The target is an HD domain-containing protein from Streptomyces: MLTLTEVEALARQAHQGQKDKAGRPYAEHLAAVAEGTRVRGGDDAQIAAAWLHDAIEDDALTEEWLDEAPLPAETKAVVRALTKRKGEPPEAYARRILATPGARLVKEADLAHNADPGRLAVLDEPTRNRLTQKYATMRALLGL

The starting binder is a nanobody, numbered sequentially along its chain: EVQLVESGGGLVQAGGSLRLSCVASGITIGGGMMAWYRQPPGNERDWVATILGSLTLYADSVKGRFTVSRDNAKNTLYLQMNSLEPEDTATYYCWDFNNKIWGQGTLVTVSS

Backbone model:
């Protein structure tokens, strides 16, 4: 089984060079979600899922890799649940998260970092308003 | 005793190729997470490549030029380095994440 140190290293390496909407290294987002998961009482399997939560969605790692990865079954299930599918409505995505043990906790940490007022404030007003509404909708769907 | 021993470094002209080896003893590397790092003169160690099972990942600066591989029968990790440039000059180290051990390093010098 990969340790949390190994999972962190893998996530940082897989997302190398990727930037967020504000131009910051994407690994900063991953680290913040992992810490947010820990602070919310997440276990090691859920913290590992937080590091990896965008790896499949962003094509940084493959679903084939995840199938064979030396990770707990819970970690794999949470990563799969948090991976949006092309054309998927938000309601279907939210239902999958709610049906997957541990996924809601990790998604809450993800949303909290995405919706941080300081991070949104550096974006232009149309983008900030759109993302604020998007995150509020997802929180409502997840009962947060 | 557990150790990793790198070899295959040397002096090479820009555009040339080298193959580095990292032989493990006292442990079986299997499909575990291992990596190559390099330390340019006067600088910090930089990540180069990672292997885990069949997964390989590369730093952007070497992608397409370097290939990491593993021969479990020989308990050996390899780094094939092609199209070498002077900025590839460094001491190259292998790293085993599970056992948290470094090799001693092998020097690669790329002349222009």

Every structure and effect described here is a prediction, and none rests on a binding measurement.

## Round 1: positions 33 and 52

With leucine in place of Met33 in CDR1 and isoleucine in place of Leu52 in CDR2, the nanobody is predicted to bind much more weakly. Originally, Met33 lies against the target's helical Glu6, Ala9 and Leu10, while Leu52 meets target Leu2 in a loop. The variant has no reliable docked position, so neither mutation can be singled out. The starting design remains the incumbent, the best so far.

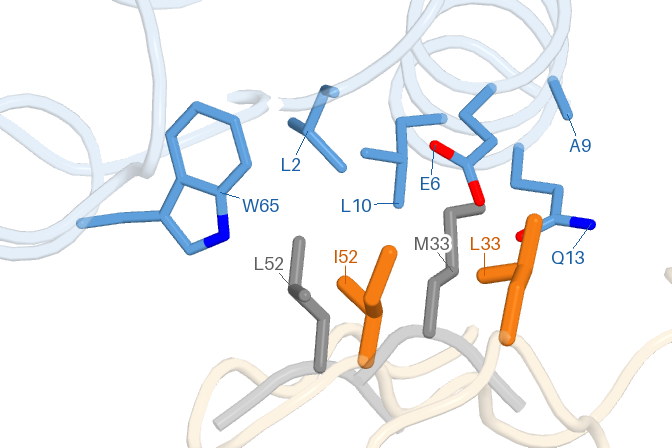
Leucine and isoleucine (orange) in place of Met33 and Leu52 (gray), with target residues including Leu2, Glu6, Ala9 and Leu10 (blue). Throughout, dashed lines are the polar contacts of just the one model drawn; the text goes by what most predictions agree on, which may be fewer bonds.

## Round 2: position 33

Phenylalanine in place of Met33 is predicted to be deleterious. The ring keeps target Glu6 and Leu10 but loses Ala9. Among these neighbors, flexible methionine may follow the helix surface more easily, and it stays.

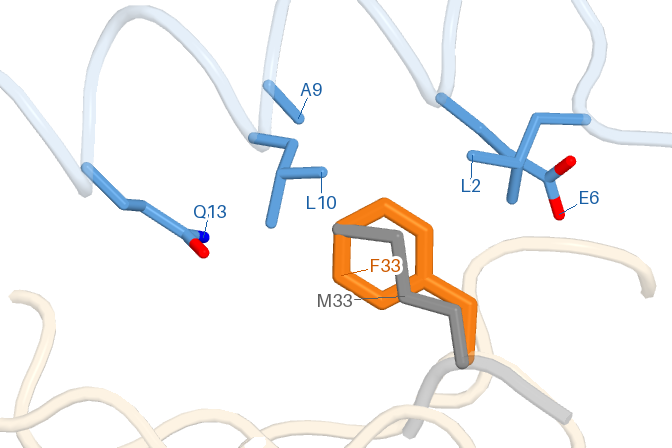
Phenylalanine in place of Met33, beside target Glu6, Ala9 and Leu10.

## Round 3: position 57

The design with valine in place of Leu57, in CDR2, is expected to be a much weaker binder. Leucine rests on target Gln13 and Ala14, whereas the variant cannot be placed with confidence. Valine is shorter and branches next to the backbone, so it may fail to reach that surface.

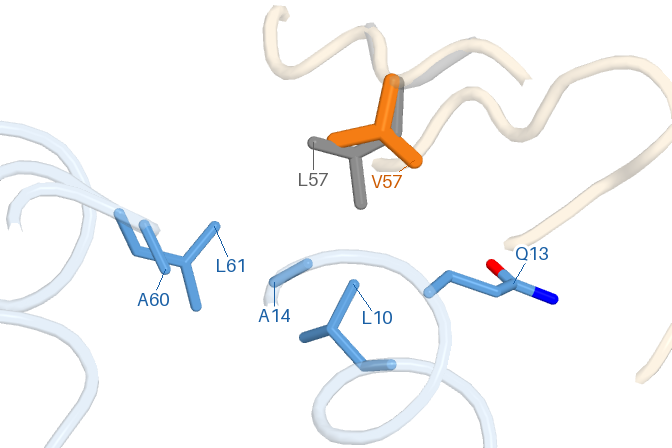
Valine in place of Leu57, overlaid on the earlier pose near target Gln13 and Ala14.

## Round 4: positions 52 and 55

Aspartate in place of Leu52 and methionine in place of Leu55 are together predicted to be strongly deleterious. These CDR2 leucines cover hydrophobic target residues: Leu2 for the first, Leu61 and Trp65 for the second. No convincing complex emerges for the variant. Burying a charge against Leu2 is a plausible cost, although the methionine may also contribute.

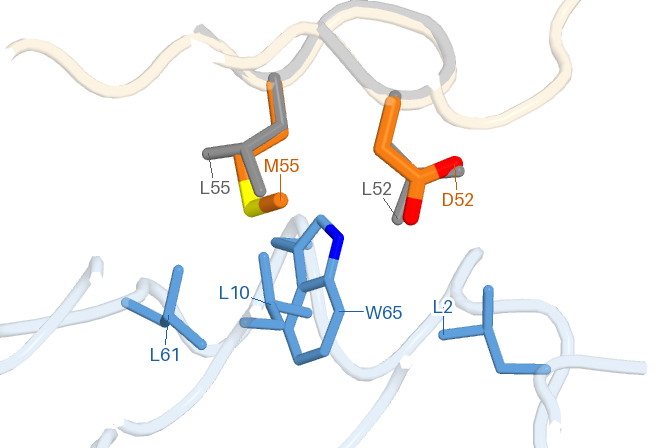
Aspartate in place of Leu52 and methionine in place of Leu55, overlaid on the earlier pose near target Leu2, Leu61 and Trp65.

## Round 5: position 97

With leucine in place of Phe97, in CDR3, the nanobody is predicted to bind far more weakly. The side chain's contact moves from target Ala9 to Glu6, and binder Leu55 exchanges target Leu61 for Ala69. That distant change suggests the whole binder settles differently. The starting design is still the incumbent.

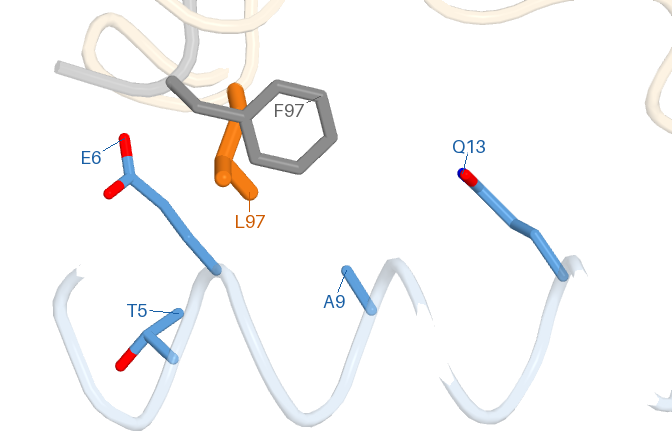
Leucine in place of Phe97, beside target Glu6 and Ala9.

## Round 6: position 52

Valine in place of Leu52 is predicted to be beneficial, and this design becomes the incumbent. Valine still touches target Leu2, while binder Leu55 leaves target Leu61 and picks up Glu68 and Ala69. The shorter side chain may let CDR2 sit more comfortably without giving up its hydrophobic contact.

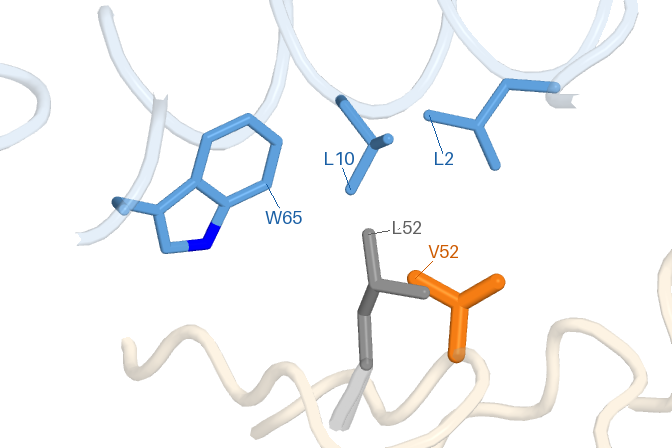
Valine in place of Leu52, with target Leu2, Leu10 and Trp65.

## Round 7: positions 33 and 97

Given phenylalanine in place of Met33 and leucine in place of Phe97, the nanobody is predicted to bind more tightly. Both mutations join Val52 in the new incumbent.

In the previous incumbent, Met33 touches target Glu6 and Leu10; Phe33 adds Ala9 and Gln13. Binder Leu97 spreads across target Thr5, Glu6 and Ala9, where phenylalanine meets only Ala9. The framework gains too: Tyr37 and Trp47 form hydrogen bonds to target Gln13, and Trp47 makes a backbone hydrogen bond with target Gln16. Binder Leu57 loses its contact with Gln13.

Each mutation is predicted to be deleterious alone in the starting design, so their shapes may be complementary, with one position gaining a ring as the other gives one up. Val52 is also present now and may be part of the explanation.

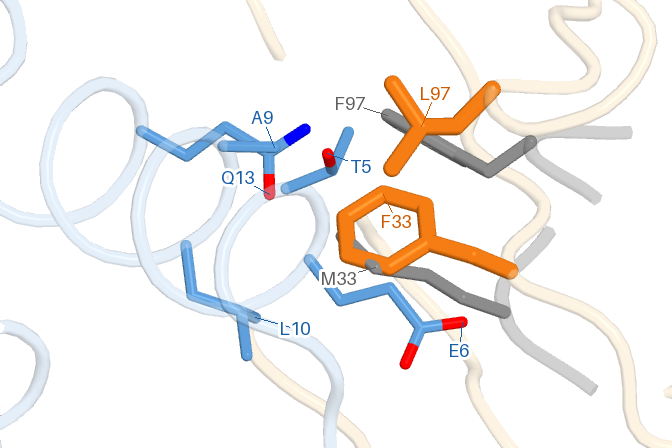
Phenylalanine in place of Met33 and leucine in place of Phe97, along target Thr5, Glu6, Ala9, Leu10 and Gln13.

## Round 8: positions 52 and 59

Leucine in place of Val52, with glutamate in place of Ala59 in CDR2, is expected to give a much weaker binder. Leu52 reaches target Glu6 as well as Leu2, while residue 59 only grazes target Gln16 in either form. Binder Trp47 and Leu55 lose their packing against target Gln16 and Ala69 respectively, and binder Thr56 loses its backbone hydrogen bond to target Trp65. Extra bulk at 52 may displace CDR2, but the new charge cannot be excluded as a cause.

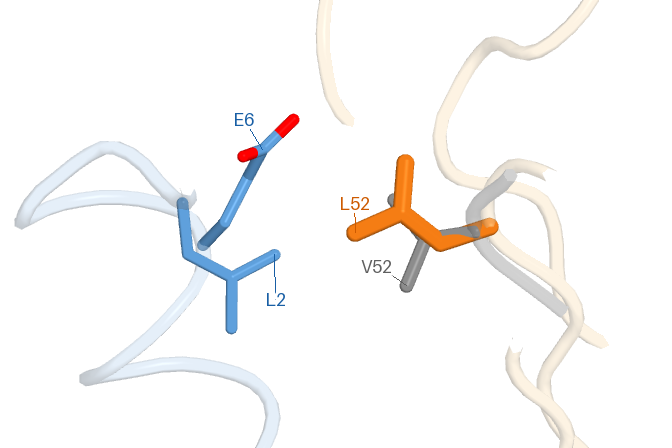
Leucine in place of Val52, beside target Leu2 and Glu6.

## Round 9: position 50

Isoleucine in place of Thr50, in CDR2, is predicted to be highly deleterious. Threonine forms a hydrogen bond with target Gln13, and the variant has no dependable binding geometry. Isoleucine is similarly branched but larger and lacks the hydroxyl, so it probably deprives the glutamine's amide of a partner.

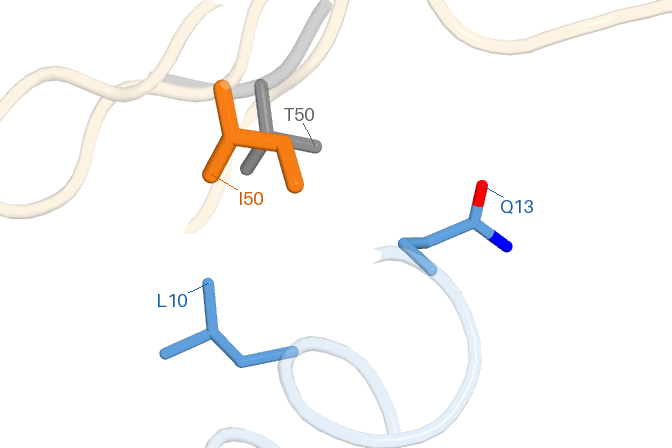
Isoleucine in place of Thr50, near target Leu10 and Gln13.

## Round 10: position 97

With phenylalanine back in place of Leu97, the design is predicted to bind more weakly. Either residue touches target Thr5, Glu6 and Ala9, so the difference appears to lie elsewhere. Target Gln13 loses its contact with binder Phe33 and its hydrogen bonds to Tyr37 and Trp47. New packing of binder Leu57 against target Leu10 and Gln13 apparently does not compensate. This reversal isolates the value of Leu97 in the incumbent, and it stays.

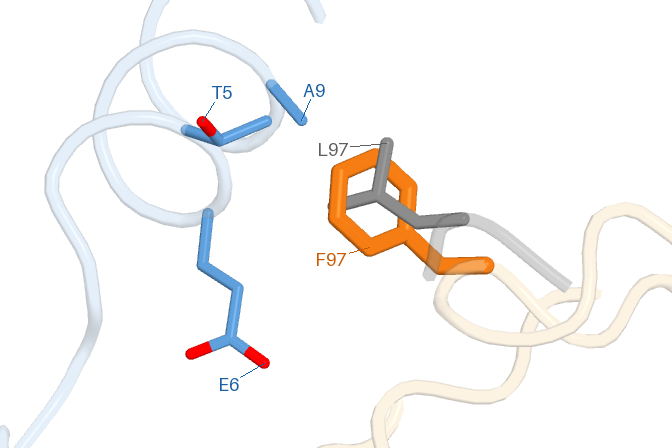
Phenylalanine in place of Leu97, against target Thr5, Glu6 and Ala9.

## Round 11: positions 56 and 57

Glycine in place of Thr56 plus valine in place of Leu57 is expected to make a far weaker binder. Residue 56 loses its backbone hydrogen bond to target Trp65 and keeps no lasting contact. Residue 57 retains Trp65 but trades target Ala14 and Leu61 for Leu10. Glycine may loosen the loop, although valine alone is already costly in round 3.

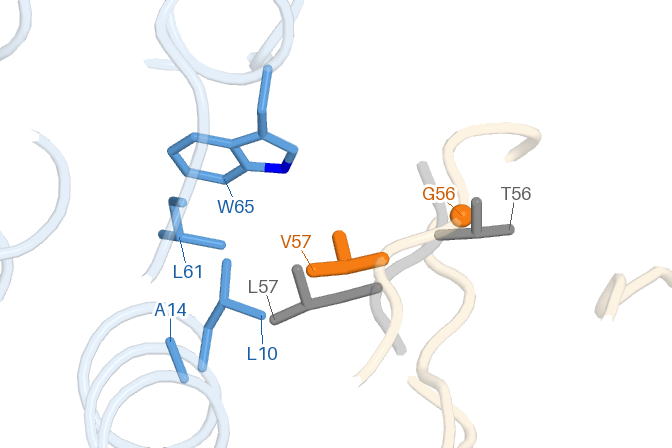
Glycine in place of Thr56 and valine in place of Leu57, with target Leu10, Ala14, Leu61 and Trp65.

## Round 12: position 55

Isoleucine in place of Leu55 is predicted to be deleterious. It keeps target Trp65, Glu68 and Ala69 and adds Pro70, but binder Leu57 comes away from Trp65. Moving the branch toward the backbone may disturb the loop. An added contact need not help when a neighbor pays for it.

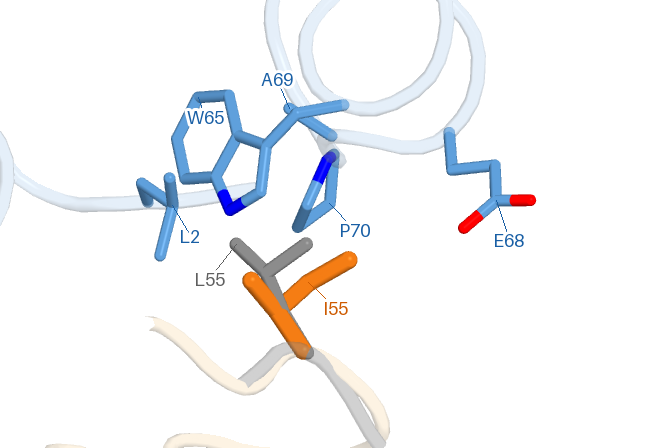
Isoleucine in place of Leu55, near target Trp65, Glu68, Ala69 and Pro70.

## Round 13: position 97

The variant with tyrosine in place of Leu97 is predicted to bind much more weakly. Tyrosine keeps target Glu6 and Ala9 and forms a hydrogen bond to the backbone of Thr5. Yet target Gln13 again loses binder Phe33, Tyr37 and Trp47 as packing or hydrogen-bond partners, as in round 10. A ring at 97 seems incompatible with that arrangement.

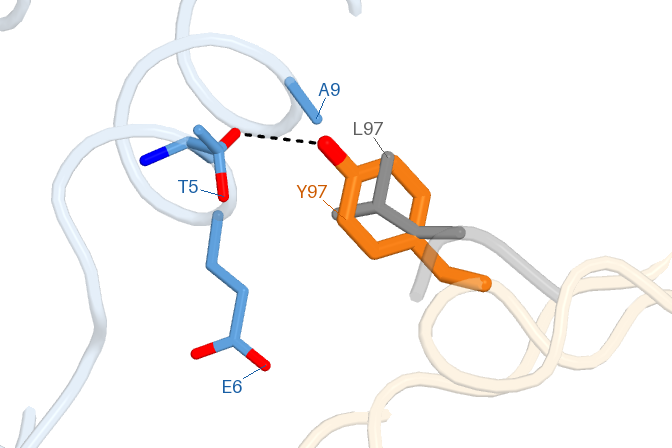
Tyrosine in place of Leu97, beside target Thr5, Glu6 and Ala9.

## Round 14: positions 52 and 55

Leucine in place of Val52 and phenylalanine in place of Leu55 are expected to yield a weaker binder. Leu52 again adds target Glu6 to Leu2, while Phe55 keeps target Trp65 but swaps Glu68 and Ala69 for Leu10. Binder Thr56 loses its backbone hydrogen bond, and Leu57 leaves target Ala14 and Trp65. The same hydrogen bond disappears in round 8, which casts suspicion on Leu52, though neither round isolates it.

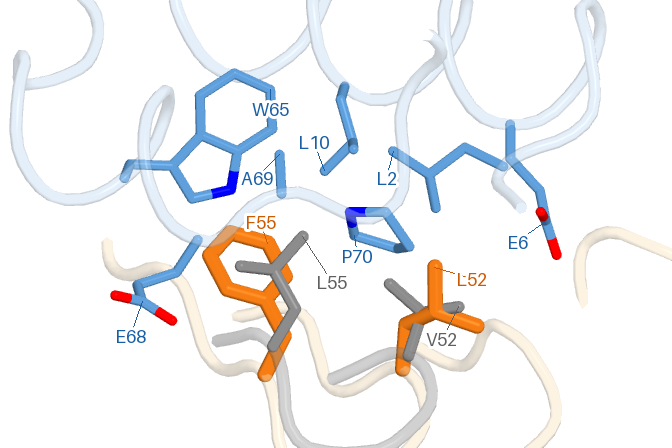
Leucine in place of Val52 and phenylalanine in place of Leu55, with target Leu2, Glu6, Leu10 and Trp65.

## Round 15: positions 33 and 56

Combining isoleucine in place of Phe33 with methionine in place of Thr56 is predicted to be strongly deleterious. The incumbent's ring spans target Glu6, Ala9, Leu10 and Gln13, and its Thr56 has the backbone hydrogen bond to target Trp65. The variant's placement is too uncertain for contacts to explain the result.

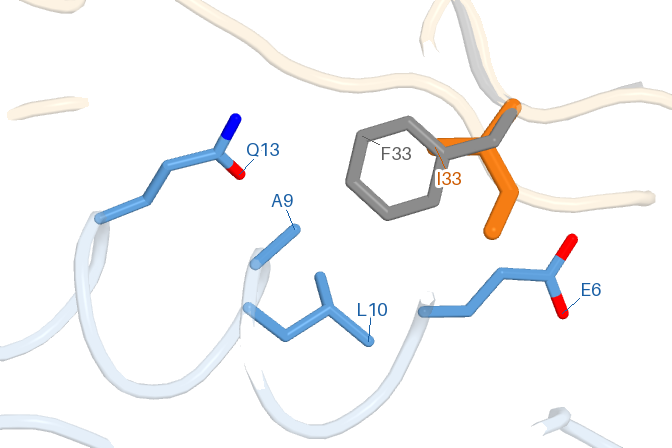
Isoleucine in place of Phe33, overlaid on the earlier pose near target Glu6, Ala9, Leu10 and Gln13.

## Round 16: position 57

With tyrosine in place of Leu57, the nanobody is predicted to bind far more weakly. Leucine bridges target Ala14, Leu61 and Trp65, whereas tyrosine retains only Leu61. Binder Leu55 loses target Ala69, and hydrogen bonds from binder Thr56 to target Trp65 and from binder Asn98 to target Glu6 disappear. The ring is probably too large for this space.

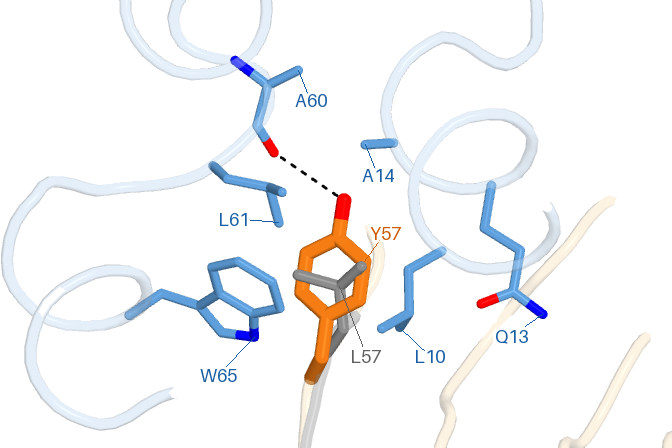
Tyrosine in place of Leu57, among target Ala14, Leu61 and Trp65.

## Round 17: positions 33 and 57

Isoleucine in place of both Phe33 and Leu57 is expected to produce a much weaker binder. The original residues cover the target helix from Glu6 to Ala14 and reach Leu61 and Trp65; the variant finds no trustworthy fit. Side chains branched near the backbone may suit these sites poorly, but their separate effects are unresolved. The incumbent stands.

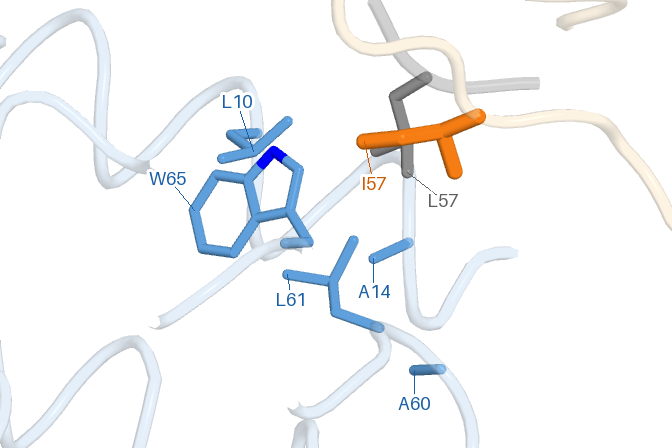
Isoleucine in place of Leu57, near target Ala14, Leu61 and Trp65.

## What the target wants

The best design is the incumbent from round 7, carrying Phe33, Val52 and Leu97. Its modelled interface is confident, and it is predicted to bind much more tightly than the starting design.

Its sequence is: EVQLVESGGGLVQAGGSLRLSCVASGITIGGGFMAWYRQPPGNERDWVATIVGSLTLYADSVKGRFTVSRDNAKNTLYLQMNSLEPEDTATYYCWDLNNKIWGQGTLVTVSS

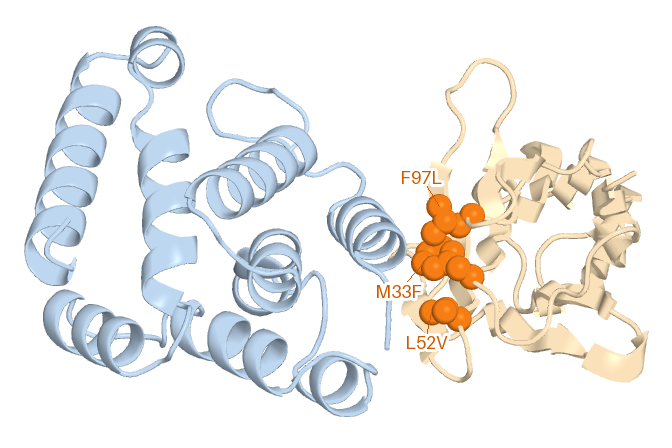
The final complex, with the target pale blue, the binder pale orange and the side chains that differ from the start as orange spheres.

The predictions favor hydrophobic cover along the target helix from Thr5 to Gln13, supplied by phenylalanine at binder position 33 together with leucine at 97. They also favor polar partners for that helix: binder Tyr37, Trp47 and Thr50 for target Gln13, and binder Asn98 for target Glu6. Of these partners, only Thr50 is probed by mutation.

In CDR2, the preference is for a small valine at 52 against target Leu2, and for leucines at 55 and 57 around target Trp65, with the backbone hydrogen bond of Thr56 preserved between them.

The predictions disfavor a ring at 97 alongside Phe33, isoleucine at 50 or 55, and a shorter or much bulkier residue at 57. Acidic residues at 52 or 59, isoleucine at 33 and replacements for Thr56 appear only in paired mutations, so the case against them is less certain. Above all, these preferences depend on context: mutations predicted to weaken binding separately can be favorable together in a slightly different design.